Interviewer: The target is 4a-hydroxytetrahydrobiopterin dehydratase from Paenibacillus: MVFTQEEVEAHLDKLEGWEYEEGRWIVRKFTFTSFMKGIAFVDEVGLISEAFNHHPFITIDHKVVTLRLTSWDDGGITAIDIKEAQQYNEAYDRMMQN

The starting minibinder is: MITLEEAKEIIKEGLKEVDGESEFTIKSVRNLVSLSMNTSLTIIRVEAKSGKYYQFSFLEKDKEKKPYSVVILEKKGDNYEPIDIKEVKLPQ

Backbone model:
């Protein structure tokens, strides 16, 4: 079920770094210390997205990886997008810990 | 890495919790390995006796088994679309 703008924004308040874009996407940029760390992150994103059976748009611009999520067939943001984004944040935090 | 036999037992218990039925047919089994991340992922899609579809994912990272997740699927033609995801307690 597609969330309203208010519902999306409420979820994003608890979801670090993700922004609502054009009323249908949630987007976060992830910054890395090296290109290869970004590649490793994309590898983990691949595994998570396969587990969800739901895949983000992925852009790699040197040390910045941008993920964009939407429930394409529903035309907006659903609970799947929010839960998946949480997993990507957890993966990023684990990778950047030291 | 989880064996198919181990996975089936976990699915039986997990399906009882999320669907109410414990009987199922396996529709697909996928094994994914990332050597660079020291991660393995086994994905098993099932059709419960209720007629509902589920995808169970079994993750092992750095030889540590993580809680598995189950995605509730809706079949639309040849595609399966996720409609919800739930975390179910893992037998340890």
């Amino acid at each position: 079920m597609v969330f309203t703008q208010e519902e999306v924004e409420a979820h994003l308040d608890k979801l670090e770094g993700w922004e609502y874009e054009e009323g249908r996407w949630i987007v976060r940029k992830f910054t890395f210390t090296s290109f290869m760390k970004g590649i490793a992150f994309v590898d983990e994103v691949g595994l998570i997205s396969e587990a969800f059976n739901h895949h983000p748009f992925i852009t790699i611009d040197h040390k910045v990886v941008t993920l964009r999520l939407t429930s394409w067939d529903d035309g907006g943001i659903t609970a799947i997008d929010i839960k998946e984004a949480q997993q990507y944040n957890e993966a990023y935090d684990r990778m950047m810990q030291n | 890495m989880i064996t198919l036999e181990e996975a089936k037992e976990i699915i039986k218990e997990g399906l009882k919790e999320v669907d109410g039925e414990s009987e199922f047919t396996i529709k697909s089994v996928r094994n994914l390995v990332s050597l660079s991340m020291n991660t393995s992922l086994t994905i098993i899609r099932v059709e419960a006796k209720s007629g509902k579809y589920y995808q169970f994912s079994f993750l092992e990272k750095d030889k540590e088994k993580k809680p598995y997740s189950v995605v509730i699927l809706e079949k639309k033609g040849d595609n399966y679309e996720p409609i919800d995801i739930k975390e179910v307690k893992l037998p340890q």

Designer: Every structure and binding effect here is computed rather than measured.

Interviewer: Binder Gln55 hydrogen-bonds to the backbone of target Glu50 and Ala51. Is Q55Y expected to increase affinity?

Designer: No, a decrease is expected, and no reliable pose emerges. Tyrosine probably cannot reproduce the amide's backbone bonds. The starting design remains our reference.

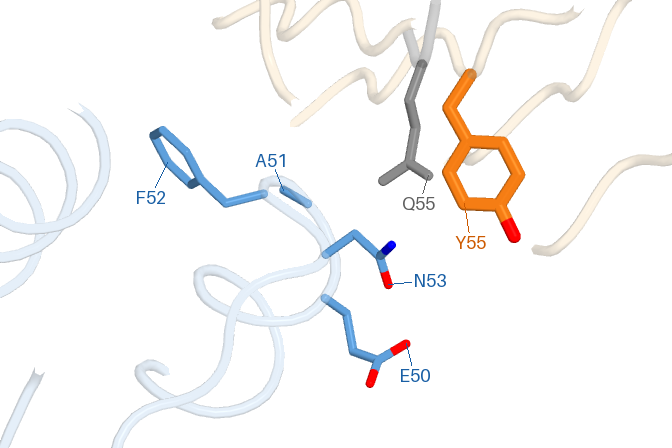
Q55Y, with the old side chain gray, the new one orange, and target Glu50, Ala51, Phe52 and Asn53 blue. These views use one predicted model apiece and draw its polar contacts as dashes; the discussion ignores those that don't recur across predictions.

Interviewer: Binder Ser34 hydrogen-bonds to target Asp43. Is the S34N mutant predicted to bind less or more tightly?

Designer: More tightly, so it becomes the reference. Asn34 rests against target Asp43 and Leu47 and hydrogen-bonds to Glu44 and the Ala40 backbone. Binder Thr39 also gains a bond to Glu44, while binder Ser36 loses its bond to Asp43. The longer amide seems to support a wider polar network.

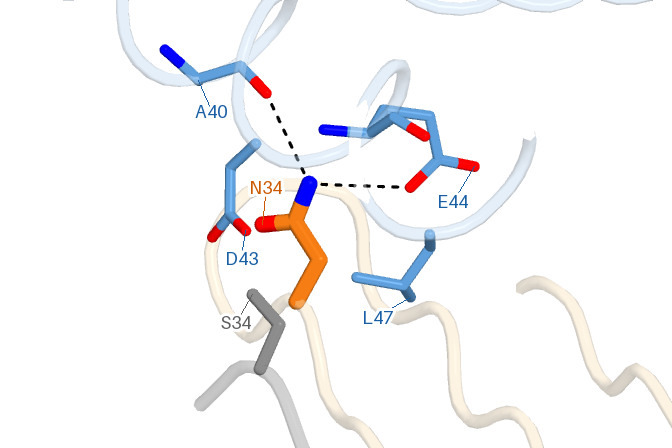
S34N beside target Ala40, Asp43, Glu44 and Leu47.

Interviewer: Binder Lys61 lies against target Arg94. Is K61I a predicted improvement?

Designer: Yes, and it is kept. Isoleucine retains that contact, likely without the repulsion between positive charges, although binder Met37, Thr39 and Asp62 lose polar links to Arg94.

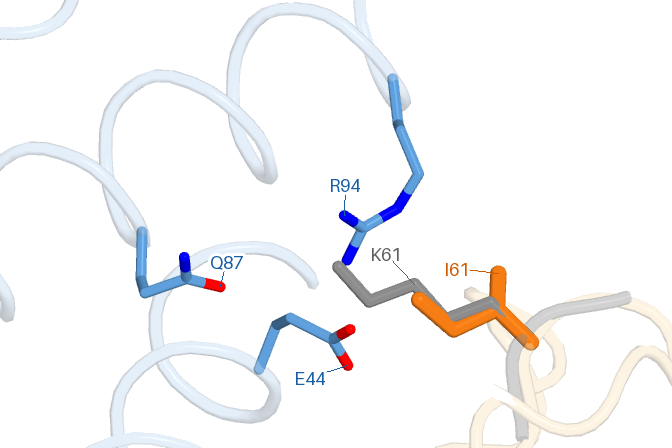
K61I beside target Glu44, Gln87 and Arg94.

Interviewer: Binder Leu41 touches target Leu47 and Ala51, binder Gln55 holds the target backbone, binder Leu73 grazes target Asn53, and binder Asp84 pairs with target Lys83. Is L41F/Q55R/L73Y/D84F worse at binding?

Designer: Yes, it is predicted to be far worse, with no dependable pose. Four larger side chains may crowd the interface, but no single swap can be blamed.

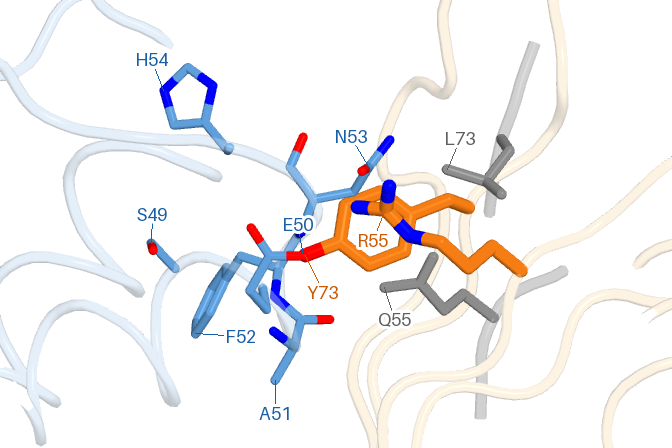
Q55R and L73Y overlaid on the reference pose, beside target Ser49 through His54.

Interviewer: L41A/S69F/E81D/I85V changes Leu41 again. Binder Ser69 has no steady partner, binder Glu81 meets target Asp73, and binder Ile85 touches target Phe52 and Lys83. Should affinity rise?

Designer: Yes, an increase is expected, and all four carry forward. Phe69 lies against target Ala51 and Phe52, Ala41 still touches target Leu47, and Val85 meets target Phe52, Ile80 and Lys83. Asp81 stays near target Asp73, and binder Asp84 loses its salt bridge. The new aromatic packing may help, though no swap is isolated.

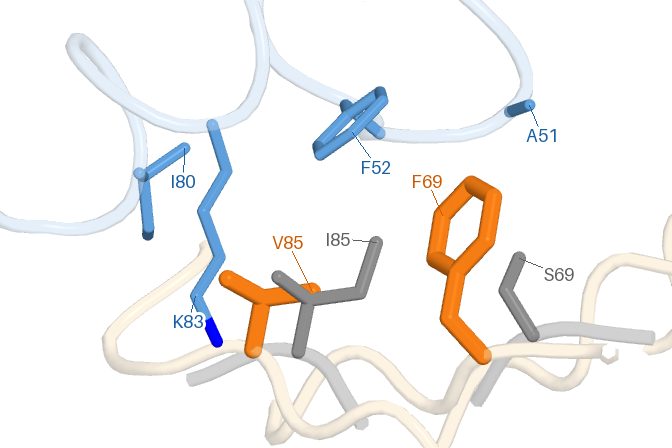
I85V and S69F beside target Ala51, Phe52, Ile80 and Lys83.

Interviewer: Binder Asp62, in a loop, has no lasting target contact. Does D62N bind less or more tightly?

Designer: About equally in the prediction, so the reference stands. Asn62 only brushes target Arg94.

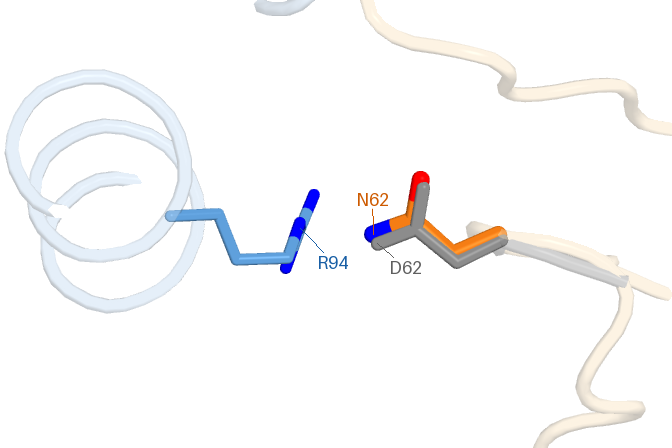
D62N beside target Arg94.

Interviewer: Binder Leu32 covers target Leu47 and Glu50, binder Gln55 makes its backbone bonds, and binder Ile83 grazes target Ile80. Is L32A/Q55I/I83V a predicted improvement?

Designer: No, a large step backward. Ala32 loses target Glu50, Ile55 rests on target Asn53, and binder Phe69 leaves target Ala51 and Phe52. Isoleucine's side chain cannot hydrogen-bond, a plausible cost given Q55Y, though the other swaps may contribute.

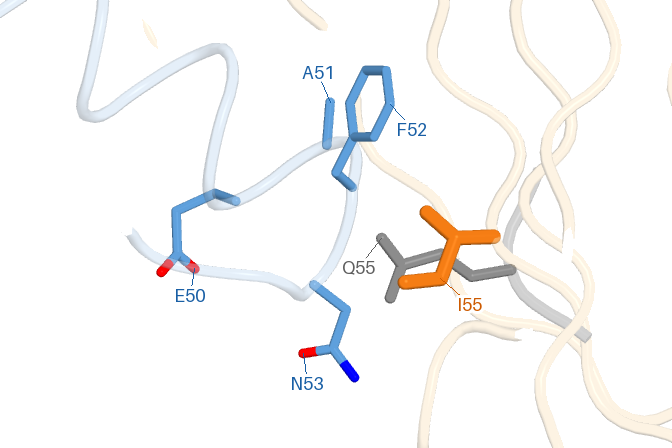
Q55I beside target Glu50, Ala51, Phe52 and Asn53.

Interviewer: Binder Met37 touches target Glu44 and Met95, binder Phe69 covers target Ala51 and Phe52, and binder Asp84 skims target Ile80. Is M37Q/F69M/D84R worse at binding?

Designer: Yes, far worse, as modelled. Met69 and Arg84 keep the same neighbours, but Gln37 disengages, and binder Asn34 and Thr39 lose their bonds to target Glu44. Disruption of that patch may be responsible.

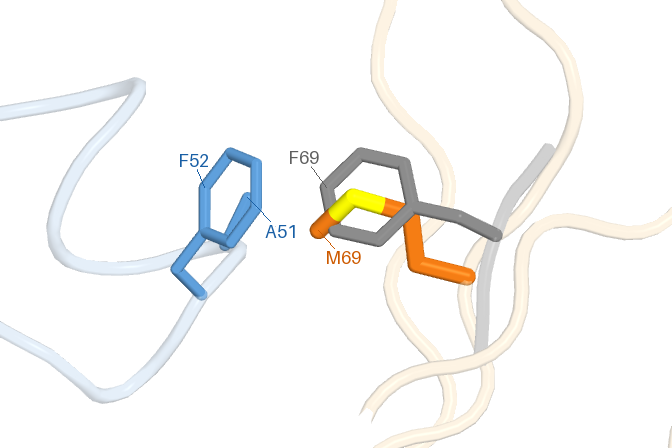
F69M beside target Ala51 and Phe52.

Interviewer: Binder Thr3 sits in a loop off the interface. Is T3S expected to increase affinity?

Designer: No change is expected. Serine finds no partner either, and the swap is dropped.

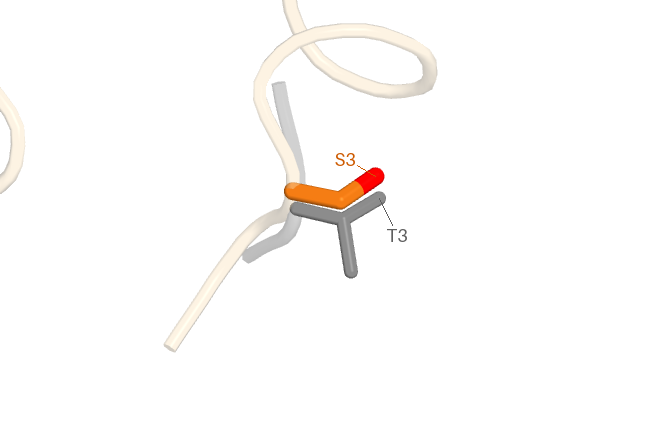
T3S, with no target residue close enough to draw.

Interviewer: M37K alone replaces the binder methionine lying against target Glu44 and Met95. Less or more tightly bound?

Designer: Much less tightly, by prediction, with no trustworthy pose. Despite the nearby acid, this spot seems to prefer methionine's uncharged, flexible chain.

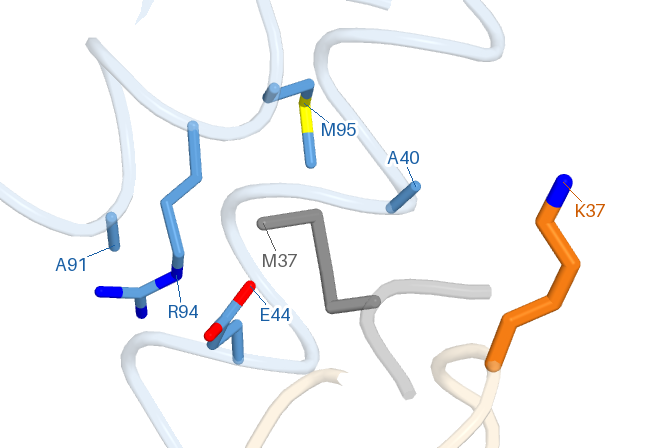
M37K beside target Glu44, Arg94 and Met95.

Interviewer: Binder Glu21 is a loop residue without a steady target partner. Is E21S a predicted improvement?

Designer: No, roughly equal, probably because serine also stays clear of the target. The reference is unchanged.

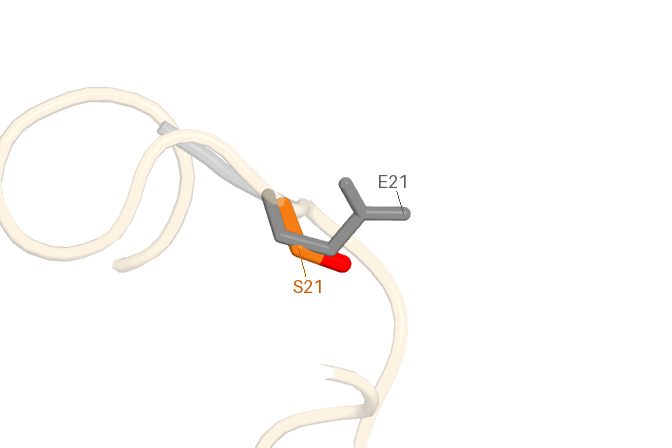
E21S, with no target residue within drawing range.

Interviewer: Binder Asn34 touches target Asp43 and bonds to Glu44. Is N34L worse at binding?

Designer: Yes, computed binding is far worse. Leucine contacts target Asp43, Glu44 and Leu47, but its side chain cannot hydrogen-bond, and binder Met37 and Thr39 also lose Glu44. Similar size apparently cannot substitute for the amide.

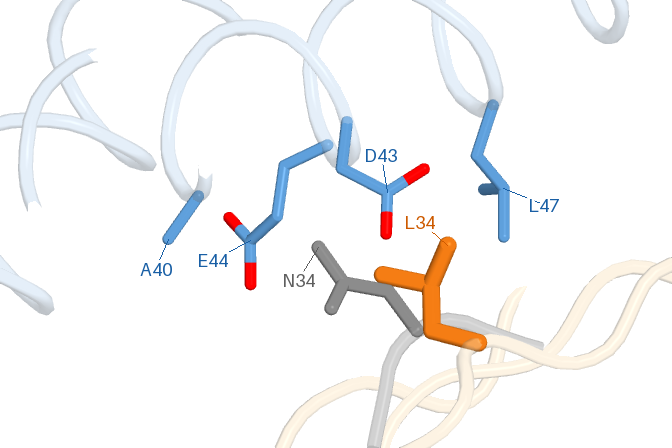
N34L beside target Ala40, Asp43, Glu44 and Leu47.

Interviewer: Binder Val33 and Ile83 graze target Leu47 and Ile80 respectively, while binder Leu73 rests on target Asn53. Should V33A/L73I/I83V raise affinity?

Designer: No, a decrease is expected. Ala33 and Val83 keep their faint contacts, while Ile73 hardly reaches Asn53. Looser packing there could matter, but the swaps are not separated.

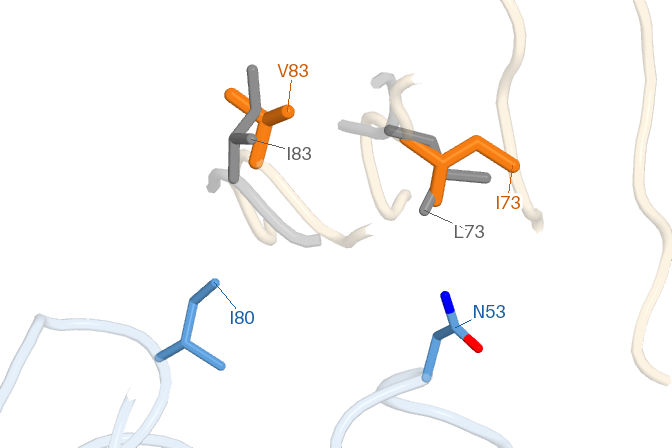
L73I and I83V beside target Asn53 and Ile80.

Interviewer: Binder Met37 meets target Glu44 and Met95, binder Asn38 has no steady partner, and binder Ala41 and Val71 touch target Leu47 and Phe52 respectively. Does M37L/N38G/A41L/V71I bind less or more tightly?

Designer: Much less tightly in the model. Leu41 adds target Glu50 and Ala51, but binder Ile43 and Phe69 lose Ala51, and Leu37 misses target Met95. Branched leucine may fit position 37 poorly, and glycine may loosen the adjoining strand.

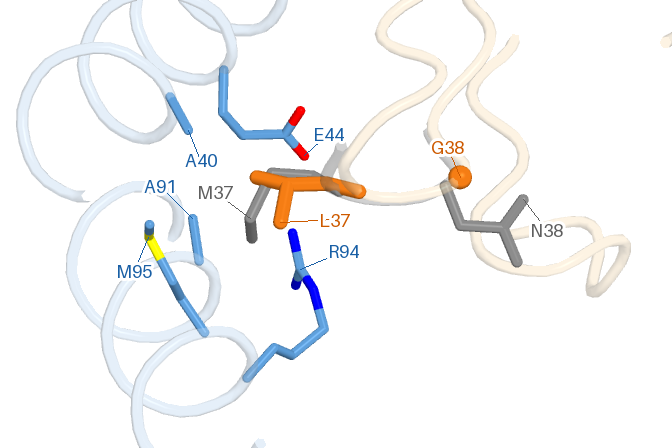
M37L and N38G beside target Glu44, Arg94 and Met95.

Interviewer: Binder Asp84 only skims target Ile80. Is D84H a predicted improvement?

Designer: No, a step backward. His84 has no stable partner, and binder Gln55 loses its bond to target Glu50. The local contacts explain little, though losing a negative charge near target Lys83 may count.

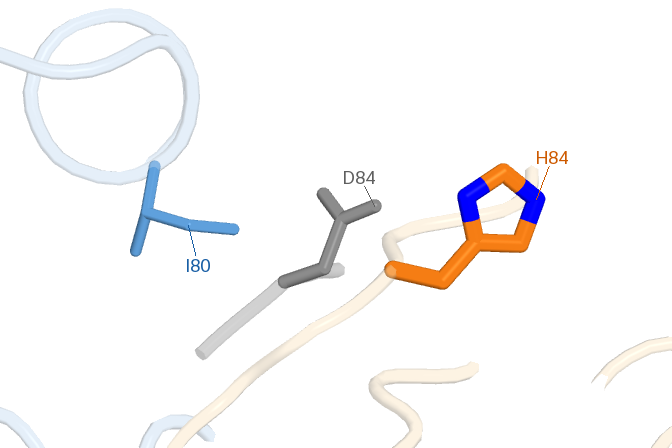
D84H beside target Ile80.

Interviewer: Binder Met37 and Thr39 both engage target Glu44, and binder Tyr80 bonds through its backbone to target Asn53. Is M37Y/T39Y/Y80A worse at binding?

Designer: Yes, predicted to be far worse. Tyr39 bonds to target Glu44 and Arg94, but Tyr37 disengages, Ala80 merely brushes Asn53, and binder Asn34 loses its Glu44 bond. Two bulky rings may distort this patch despite the new bonds.

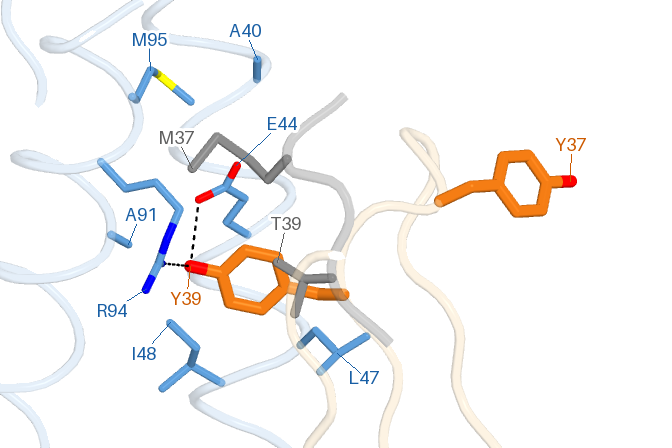
T39Y and M37Y beside target Glu44, Leu47, Ile48, Arg94 and Met95.

Interviewer: D84E lengthens the binder acid that grazes target Ile80. Is affinity expected to increase?

Designer: No change is expected, so aspartate stays. Glutamate makes the same light contact. Taken with D84H, this suggests that charge matters more than length.

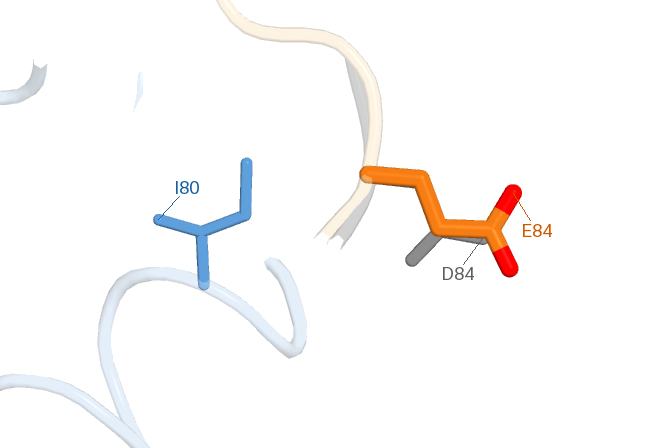
D84E beside target Ile80.

Interviewer: N34R replaces the binder amide that meets target Asp43 and Glu44. Less or more tightly bound?

Designer: Much less tightly, as computed. Arginine forms a salt bridge with Asp43 but gives up the Glu44 bond. Leucine and the original serine lack that bond too, which suggests it matters more than charge pairing here.

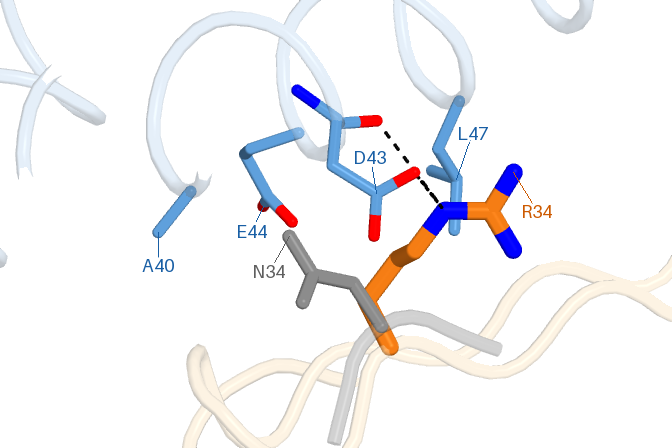
N34R beside target Ala40, Asp43, Glu44 and Leu47.

Interviewer: Binder Ser36 grazes target Ala40, binder Asp81 sits near the like-charged target Asp73, and binder Pro82 touches target His54. Is S36A/D81K/P82A a predicted improvement?

Designer: Yes, and all three are kept. Lys81 lies against target Asp73 and forms a salt bridge with Asp74, Ala82 meets target Asn53, and Ala36 still grazes Ala40. Turning repulsion into attraction is a plausible reason, though D81K is not isolated.

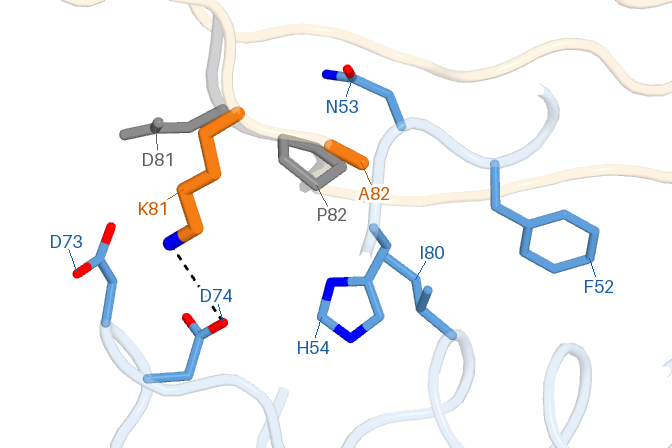
P82A and D81K beside target Asn53, His54, Asp73 and Asp74.

Interviewer: Which design is best overall?

Designer: That last mutant, predicted to bind far better than the start. It carries S34N/S36A/L41A/K61I/S69F/E81K/P82A/I85V: MITLEEAKEIIKEGLKEVDGESEFTIKSVRNLVNLAMNTSATIIRVEAKSGKYYQFSFLEIDKEKKPYFVVILEKKGDNYKAIDVKEVKLPQ

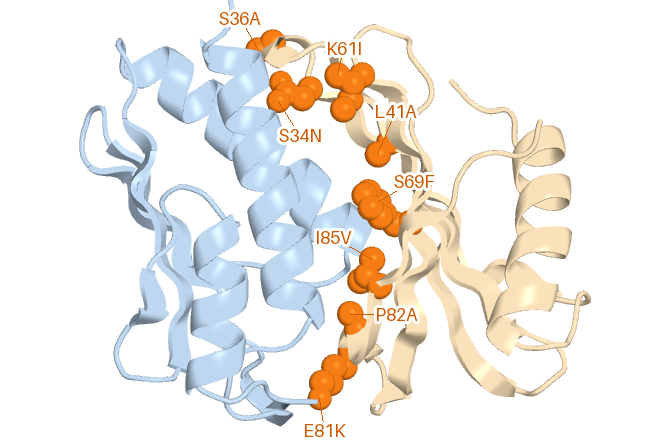
The final complex, with the target pale blue, the binder pale orange and the changed side chains as orange spheres.

Interviewer: What does this target want from a binder?

Designer: The predictions favor amides at binder positions 34 and 55: asparagine to join binder Thr39 in bonding target Glu44, and glutamine for the backbone of target Glu50 and Ala51. They also favor methionine at 37 against target Glu44 and Met95, and nonpolar isoleucine at 61 beside target Arg94.

In the modelled interface, binder Leu32, Ala41 and Leu59 cover target Leu47, while binder Phe69, Val71 and Val85 surround target Phe52. Around that nonpolar core, complementary charges appear: binder Arg30 with target Glu50, binder Lys76 and Lys81 with target Asp73 and Asp74, and a binder acid at 84 with target Lys83. Support for the choices at 41, 69, 81 and 85 comes only from combined swaps.

The predictions argue against replacing Met37, trading either amide for a bulky or hydrophobic side chain, removing the acid at 84, or leaving like charges face to face.